The target was a VOC domain-containing protein.

Target sequence: MILGVDHVQITIPKGAEEEGKSFYCDILGLKEVEKPDSLKGRGGFWLEAGSLQVHVGTEEGFDRLSTKAHVAYQVEDISFWRDRLSENKIEIFDSVPIPGFERFEFRDPFGNRVEMIQEIK

Starting nanobody, numbered sequentially along the chain: EVQLVESGGGLVQPGGSLRLSCAASGFDFSISFMSWVRQAPGKGLEWVSYISAFLGYTNYADSVKGRFTISRDNSKNTLYLQMNSLRAEDTASYYCARINPFDGGLDVWGQGTLVTVSS

The predicted pose of the binder on its target:
């Protein structure tokens, strides 16, 4: 029996870790967590997102702009995030509606598709 | 209305350099991901490079890495492509294009500027 999702992985270009942390930690506010010593030589970094982790790996040759694959982050106040992303010159676009939710999407600096979603109660 | 106008193309010898410019108008250039795409005579479109709005992160096709540099000047609404160490294979019409963040496609195009690399 599958018990749930343990973590998700996204990728950024090799050598882009500083830019990645500037976006995901400073702008999105995710907390960096330390990788196990056995993995520290592989590049990338790990993030905490609620009860899950987001693992940011590195890879070259991947066309991030052409894929629909993405991570959707649950947020407490989606209006706050609309404003914060706009203040940081990040263009957002609204997705096809899901009844009972408010959501939007954007691209990280590397072209990864990202979604923010909030349940409307 | 929305326009992209390229300039700076021409004839150059192998090993030479050119700098392409793309003047943007009619939209908020400062928040847009921008790209260069090229089309060699008789061939399909080939993506060359893009630059993000936030942080100005750049990415390049393998065929041009280390030789080409994309940059932008938001105060002048202008995108640039510095092309060094040019090869015959770089001969193409070069297009400036805006990236649609929704689908990653190119939704606004310039008319193109021809670059010819030959002896």
């Amino acid at each position: 029996m599958i018990l749930g999702v343990d973590h998700v992985q996204i990728t950024i270009p090799k050598g882009a870790e500083e830019e990645g942390k500037s976006f995901y930690c400073d702008i999105l506010g995710l907390k960096e967590v330390e990788k196990p010593d056995s993995l520290k030589g592989r590049g990338g970094f790990w993030l905490e997102a609620g009860s899950l982790q987001v693992h940011v790996g590195t890879e070259e040759g991947f066309d991030r702009l052409s894929t629909k694959a993405h991570v959707a982050y649950q947020v407490e106040d989606i209006s706050f995030w609309r404003d914060r992303l706009s203040e940081n010159k990040i263009e957002i676009f609204d997705s096809v509606p899901i009844p009972g939710f408010e959501r939007f999407e954007f691209r990280d600096p590397f072209g990864n598709r990202v979604e923010m979603i909030q349940e409307i109660k | 209305e929305v326009q992209l106008v390229e300039s700076g193309g021409g004839l150059v010898q192998p090993g030479g350099s050119l700098r392409l410019s793309c003047a943007a108008s009619g939209f908020d250039f400062s928040i847009s991901f921008m790209s260069w795409v090229r089309q060699a005579p008789g061939k399909g479109l080939e993506w060359v490079s893009y630059i993000s709005a936030f942080l100005g992160y750049t990415n390049y096709a393998d065929s041009v890495k280390g030789r080409f540099t994309i940059s932008r000047d938001n105060s002048k609404n202008t995108l640039y492509l510095q092309m060094n160490s040019l090869r015959a294979e770089d001969t193409a019409s070069y297009y400036c294009a805006r990236i649609n963040p929704f689908d990653g496609g190119l939704d606004v195009w310039g008319q193109g500027t021809l670059v010819t690399v030959s002896s």

Nothing was measured: every structure and binding effect here is a computed prediction.

## Round 1: Y50K and Y57F

In the binder's CDR2, Y50 touched target L65 and hydrogen-bonded to the F110 backbone, while Y57 covered target P13, A16, P109 and F110. The predicted verdict on Y50K with Y57F was greatly reduced binding. No reliable pose emerged. Lysine may have suited this nonpolar patch poorly, but neither mutation was tested alone.

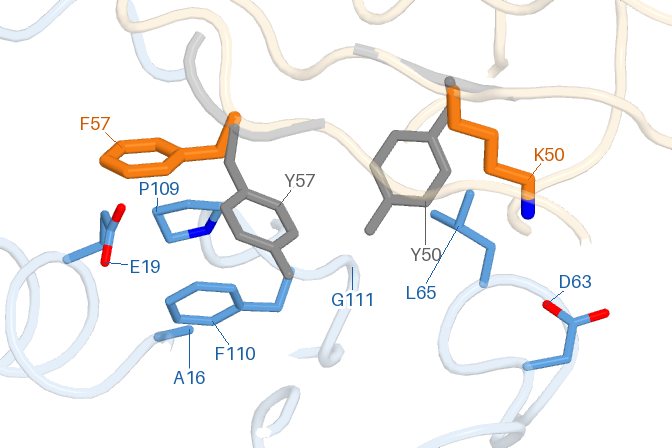
Y50K and Y57F overlaid on the parent's pose near target L65, P109 and F110, with old side chains gray, new ones orange and target residues blue. In every panel, a dashed line is a polar contact in that particular model; the text counts only contacts that most of the models share.

## Round 2: I31L and D103L

Binder I31, in CDR1, lay against target K89 and E91; D103, in CDR3, only grazed target L65, R107 and R113. The I31L/D103L variant showed far weaker predicted binding. The model could not place it confidently, leaving the cause unclear.

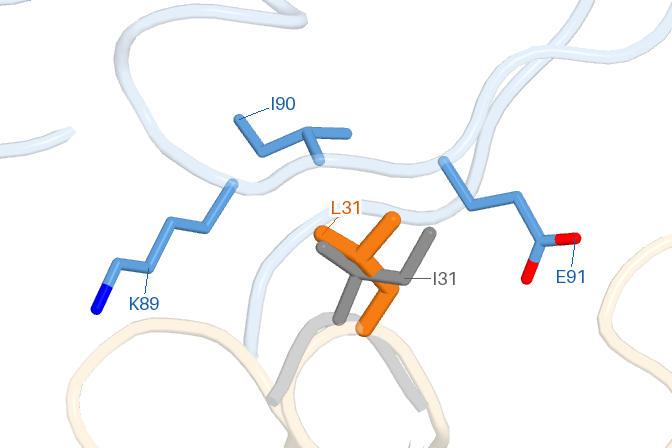
I31L beside target K89, I90 and E91.

## Round 3: S32K

Binder S32, in CDR1, had no stable target contact. In the S32K variant, the modelled association was stronger than in the parent. The lysine formed a salt bridge with target E91, which probably outweighed the lost contact between binder Y50 and target L65. This variant became the parent.

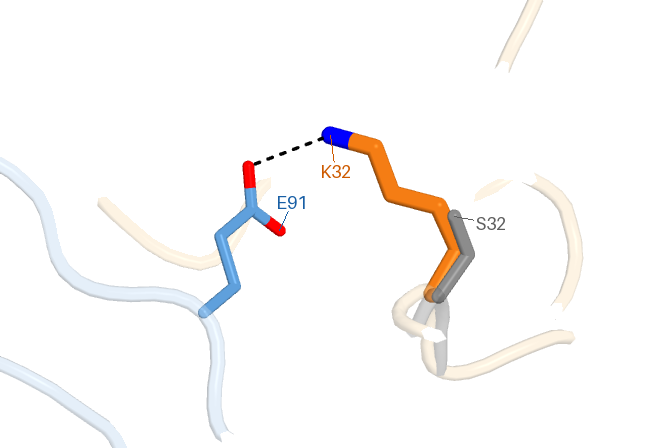
S32K beside target E91.

## Round 4: S30A and I31V

Binder S30 brushed target K89, and I31 rested on K89 and E91. In silico, S30A with I31V left affinity about the same. Both contact patterns persisted, suggesting that valine, branched like isoleucine, could do the same job. The parent stayed.

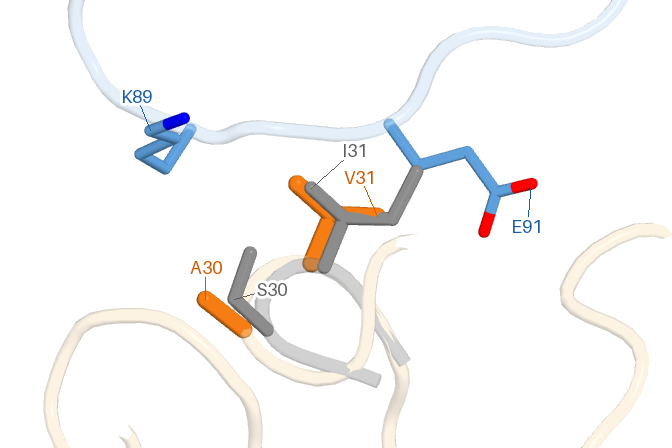
S30A and I31V near target K89 and E91.

## Round 5: I31K

Binder I31 still spanned target K89 and E91. The computed verdict on I31K was reduced binding. The lysine touched K89 but lost E91, although binder F33 and Y50 gained contacts. Another positive charge between binder K32 and target K89 was plausibly unfavorable.

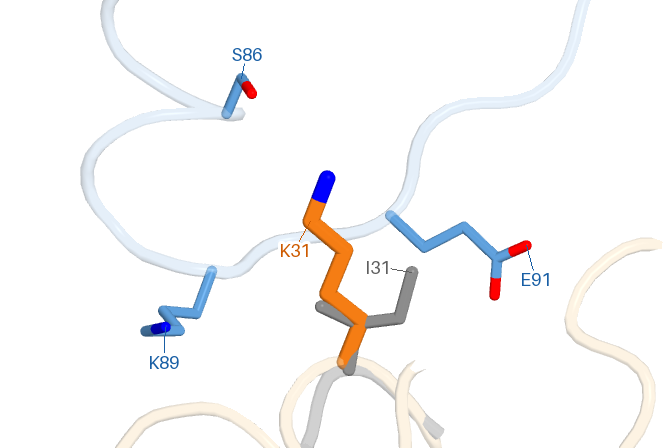
I31K near target S86, K89 and E91.

## Round 6: A53G

Binder A53, in CDR2, just reached target K89. The A53G variant showed essentially unchanged predicted binding. Glycine made no lasting contact, while binder F33, Y50 and Y57 gained some. The methyl group apparently mattered little, and the parent was retained.

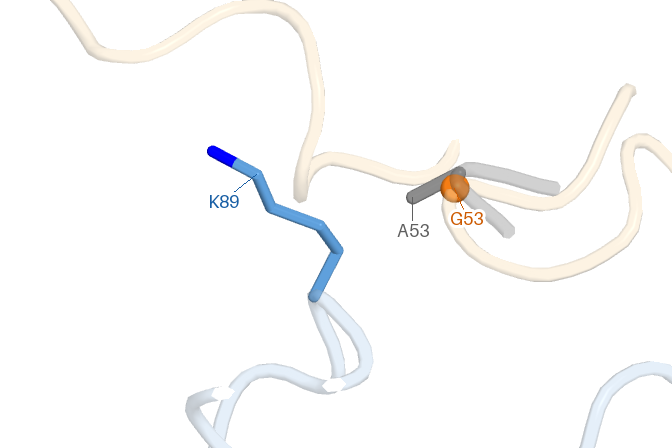
A53G near target K89.

## Round 7: F33Y and D103E

Binder F33 sat on target P109, and D103 skimmed target L65 and R107. With F33Y and D103E, the modelled association was weaker than in the parent. Y33 moved to target L65 and E103 met target F93. Binder Y50 traded its hydrogen bond to target F110 for one to D63, while binder I31 and F54 each lost a contact. The pair seemed to shift the interface unfavorably.

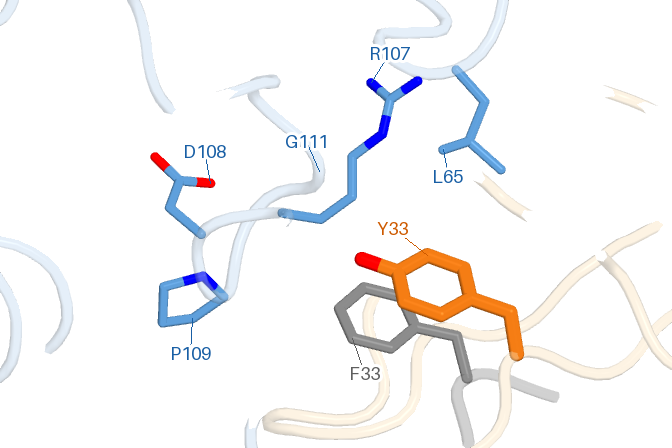
F33Y near target L65, R107 and P109.

## Round 8: L55G

Binder L55, in CDR2, contacted target E19 and P109. In silico, L55G lowered affinity. Glycine held no contact, and neighboring binder F54 lost target F23, I90 and P109, despite gains by binder F33 and Y50. Leucine probably both supplied nonpolar surface and steadied the loop.

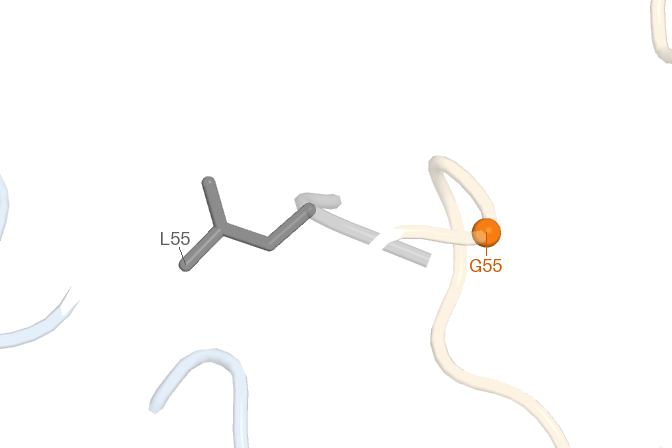
L55G with the old binder overlaid on the new pose, and no target residue near enough to draw.

## Round 9: Y57E

Binder Y57 lay over target P13, A16 and F110. The predicted verdict on Y57E was reduced binding. Glutamate touched target P109 and F110 but left P13 and A16, and brought its negative charge close to target E19. Repulsion and lost ring packing were the likely costs.

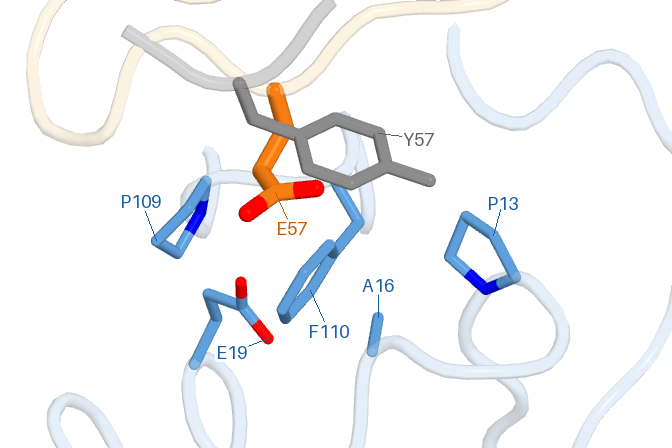
Y57E among target P13, A16, E19, P109 and F110.

## Round 10: K32R and Y50K

Binder K32 paired with target E91, and Y50 hydrogen-bonded to the target's F110 backbone. The K32R/Y50K variant showed sharply reduced predicted binding. As in round 1, no dependable pose was found. Y50K, common to both, was the natural suspect, though never isolated.

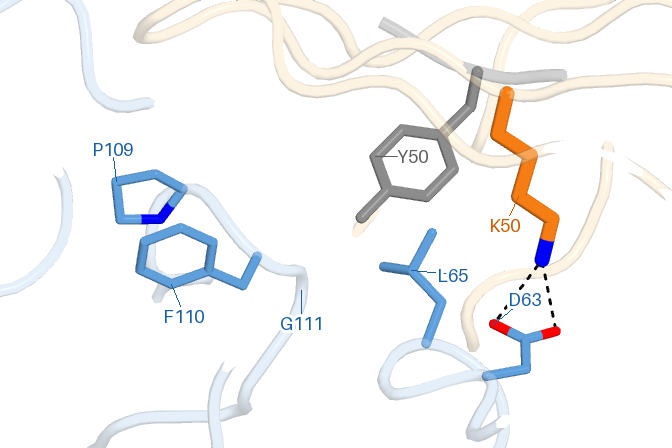
Y50K near target D63, L65, P109 and F110.

## Round 11: A53G and F102R

Binder A53 grazed target K89. F102, in CDR3, leaned on target F93 and made a backbone hydrogen bond to target R107. With A53G and F102R, the modelled association was stronger than in the parent. G53 had no stable contact, but R102 kept both interactions and added a hydrogen bond to the target's D94 backbone. Binder F33 and Y50 also gained contacts. Since A53G alone had been neutral, the credit probably belonged to arginine, whose long chain can pack while its tip donates hydrogen bonds. Both mutations were carried forward.

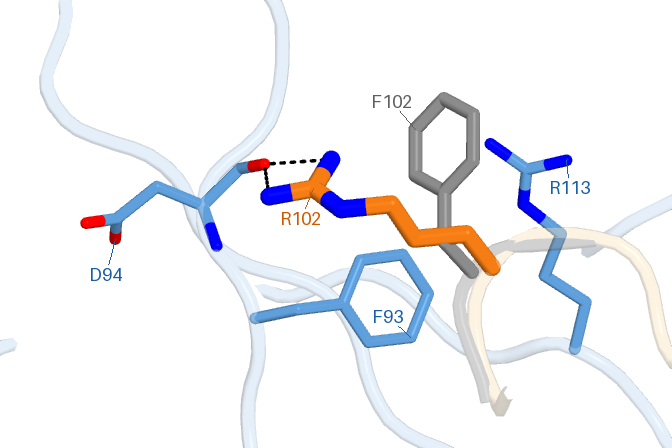
F102R near target F93, D94 and R113.

## Round 12: I31W and F54L

Binder I31 touched target K89 and E91, while F54 nestled against target F23, I27, N88 and I90. In silico, I31W with F54L lowered affinity greatly. W31 spread onto target S86 and I90 as well, whereas L54 touched only K89. The bulky tryptophan may have crowded CDR2, but the two effects could not be separated.

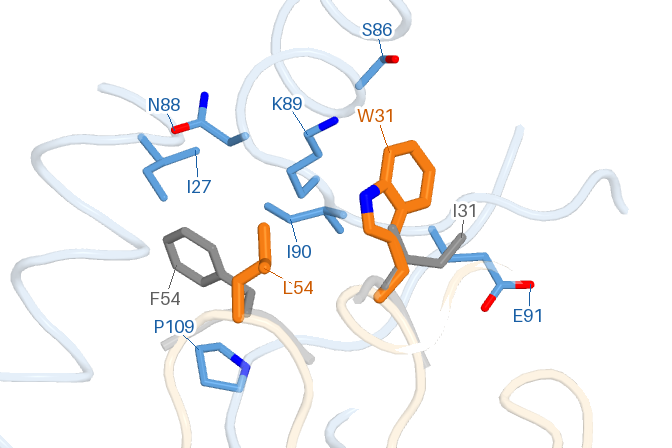
I31W and F54L near target I27, S86, K89, I90 and E91.

## Round 13: S52I and Y57V

Binder S52 touched target P109, and Y57 covered P13, A16, P109 and F110. The computed verdict on S52I with Y57V was reduced binding. Both new residues met target P109 and F110, but valine fell short of P13 and A16. Binder F33 lost P109, and Y50 lost its hydrogen bond. Shorter reach at 57, crowding at 52, or both could explain this.

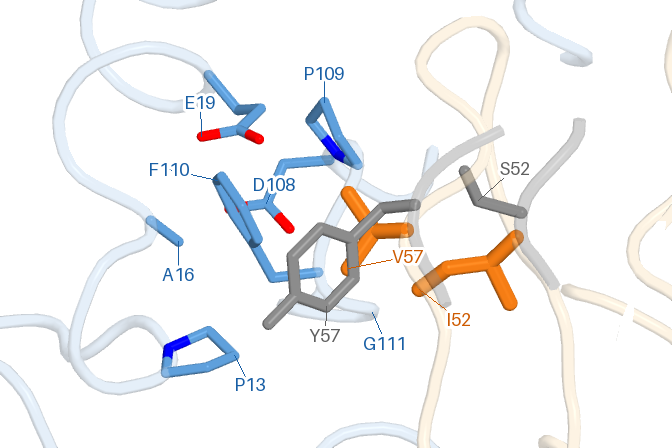
S52I and Y57V near target P13, A16, P109 and F110.

## Round 14: F54G and Y57F

Binder F54 contacted target F23, I27, N88 and I90; Y57 contacted target P13, A16, P109 and F110. The F54G/Y57F variant showed improved predicted binding. G54 formed a backbone-to-backbone hydrogen bond with target K89, and F57 kept tyrosine's partners while adding target E19. Binder Y50 switched its hydrogen bond to the target's P109 backbone, binder L55 exchanged P109 for S22, and binder K65 lost its salt bridge with target E60. Glycine may have let CDR2 settle closer, though neither mutation was isolated. This became the parent.

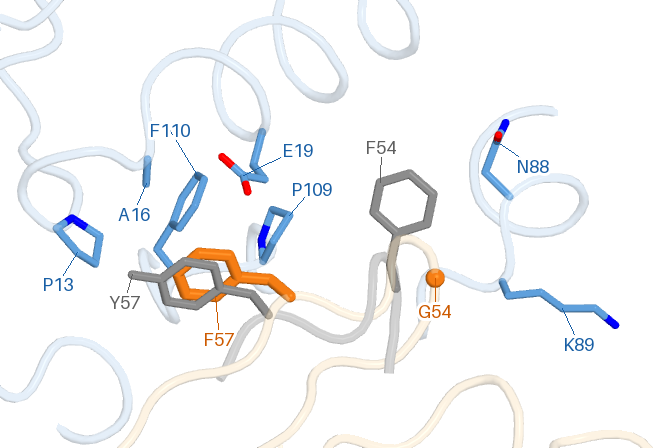
F54G and Y57F near target P13, A16, E19, K89 and F110.

## Round 15: I31K and F33Y

Binder I31 rested on target K89 and E91, and F33 on target L65, R107 and P109. With I31K and F33Y, the modelled association was far weaker than in the parent. Both kept their partners, and Y33 added a hydrogen bond to the target's D108 backbone, but binder Y50 lost its own to P109. The contacts hardly explained so large a drop; charge at 31 may again have contributed.

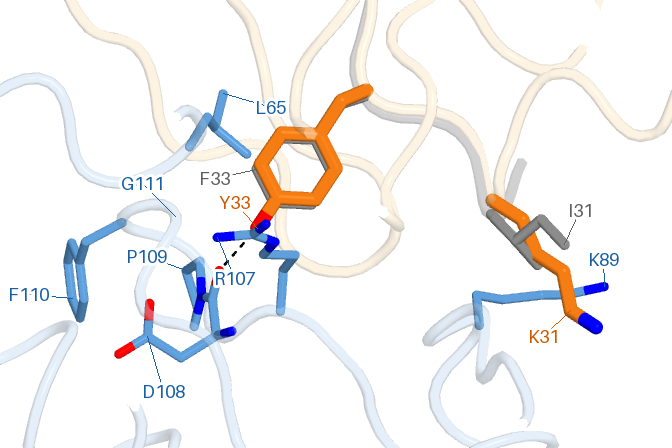
I31K and F33Y near target L65, K89, R107, D108 and P109.

## Round 16: L55Y and R102W

Binder L55 lay against target S22, F23 and I27, while R102 engaged target F93, D94 and R107. In silico, L55Y with R102W lowered affinity. Y55 added target P109 and hydrogen bonds to the S22 and F23 backbones. W102 kept target F93 but lost the D94 hydrogen bond, and its backbone bond moved from R107 to R113. Losing arginine's reach may have outweighed any gain at 55, though the pair was only tested together.

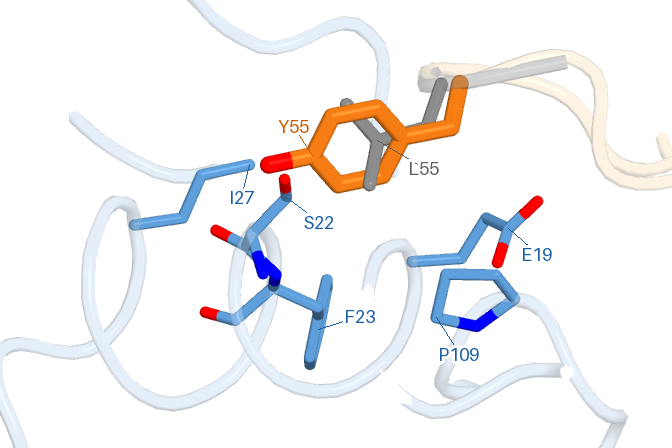
L55Y near target E19, S22, F23, I27 and P109.

## What the predictions favored

The best design came from round 14. It carried S32K, A53G, F54G, Y57F and F102R, and its predicted binding was far better than the start's, with a confidently modelled interface.

Final sequence: EVQLVESGGGLVQPGGSLRLSCAASGFDFSIKFMSWVRQAPGKGLEWVSYISGGLGFTNYADSVKGRFTISRDNSKNTLYLQMNSLRAEDTASYYCARINPRDGGLDVWGQGTLVTVSS

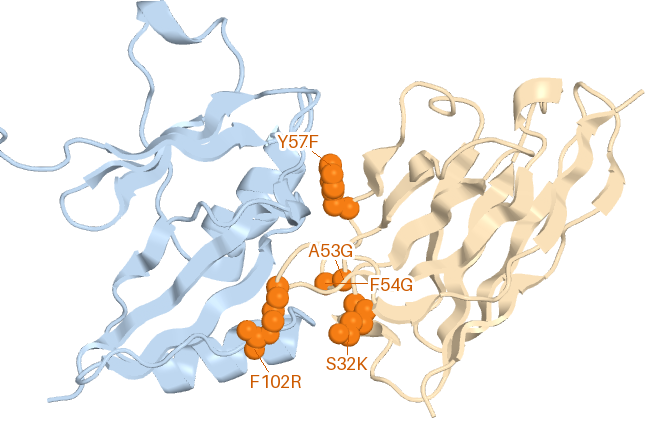
The final complex, with the target pale blue, the binder pale orange and side chains changed from the start as orange spheres.

The predictions favored positive side chains at two binder positions: lysine at 32, paired with target E91, and arginine at 102, lying on target F93 and reaching the D94 backbone. Around target L65, P109 and F110, they favored aromatic rings at binder 33, 50 and 57, with a small serine at 52. Leucine at 55 suited target S22, F23 and I27, and isoleucine or valine at 31 suited target K89 and E91. Glycine was tolerated at binder 53 and, alongside F57, favored at 54, where its backbone met target K89.

They disfavored lysine at binder 31, glycine at 55 and glutamate at 57, near target E19. Y50K and F33Y also warranted caution: each appeared only in pairs, and every such pair was predicted to bind more weakly.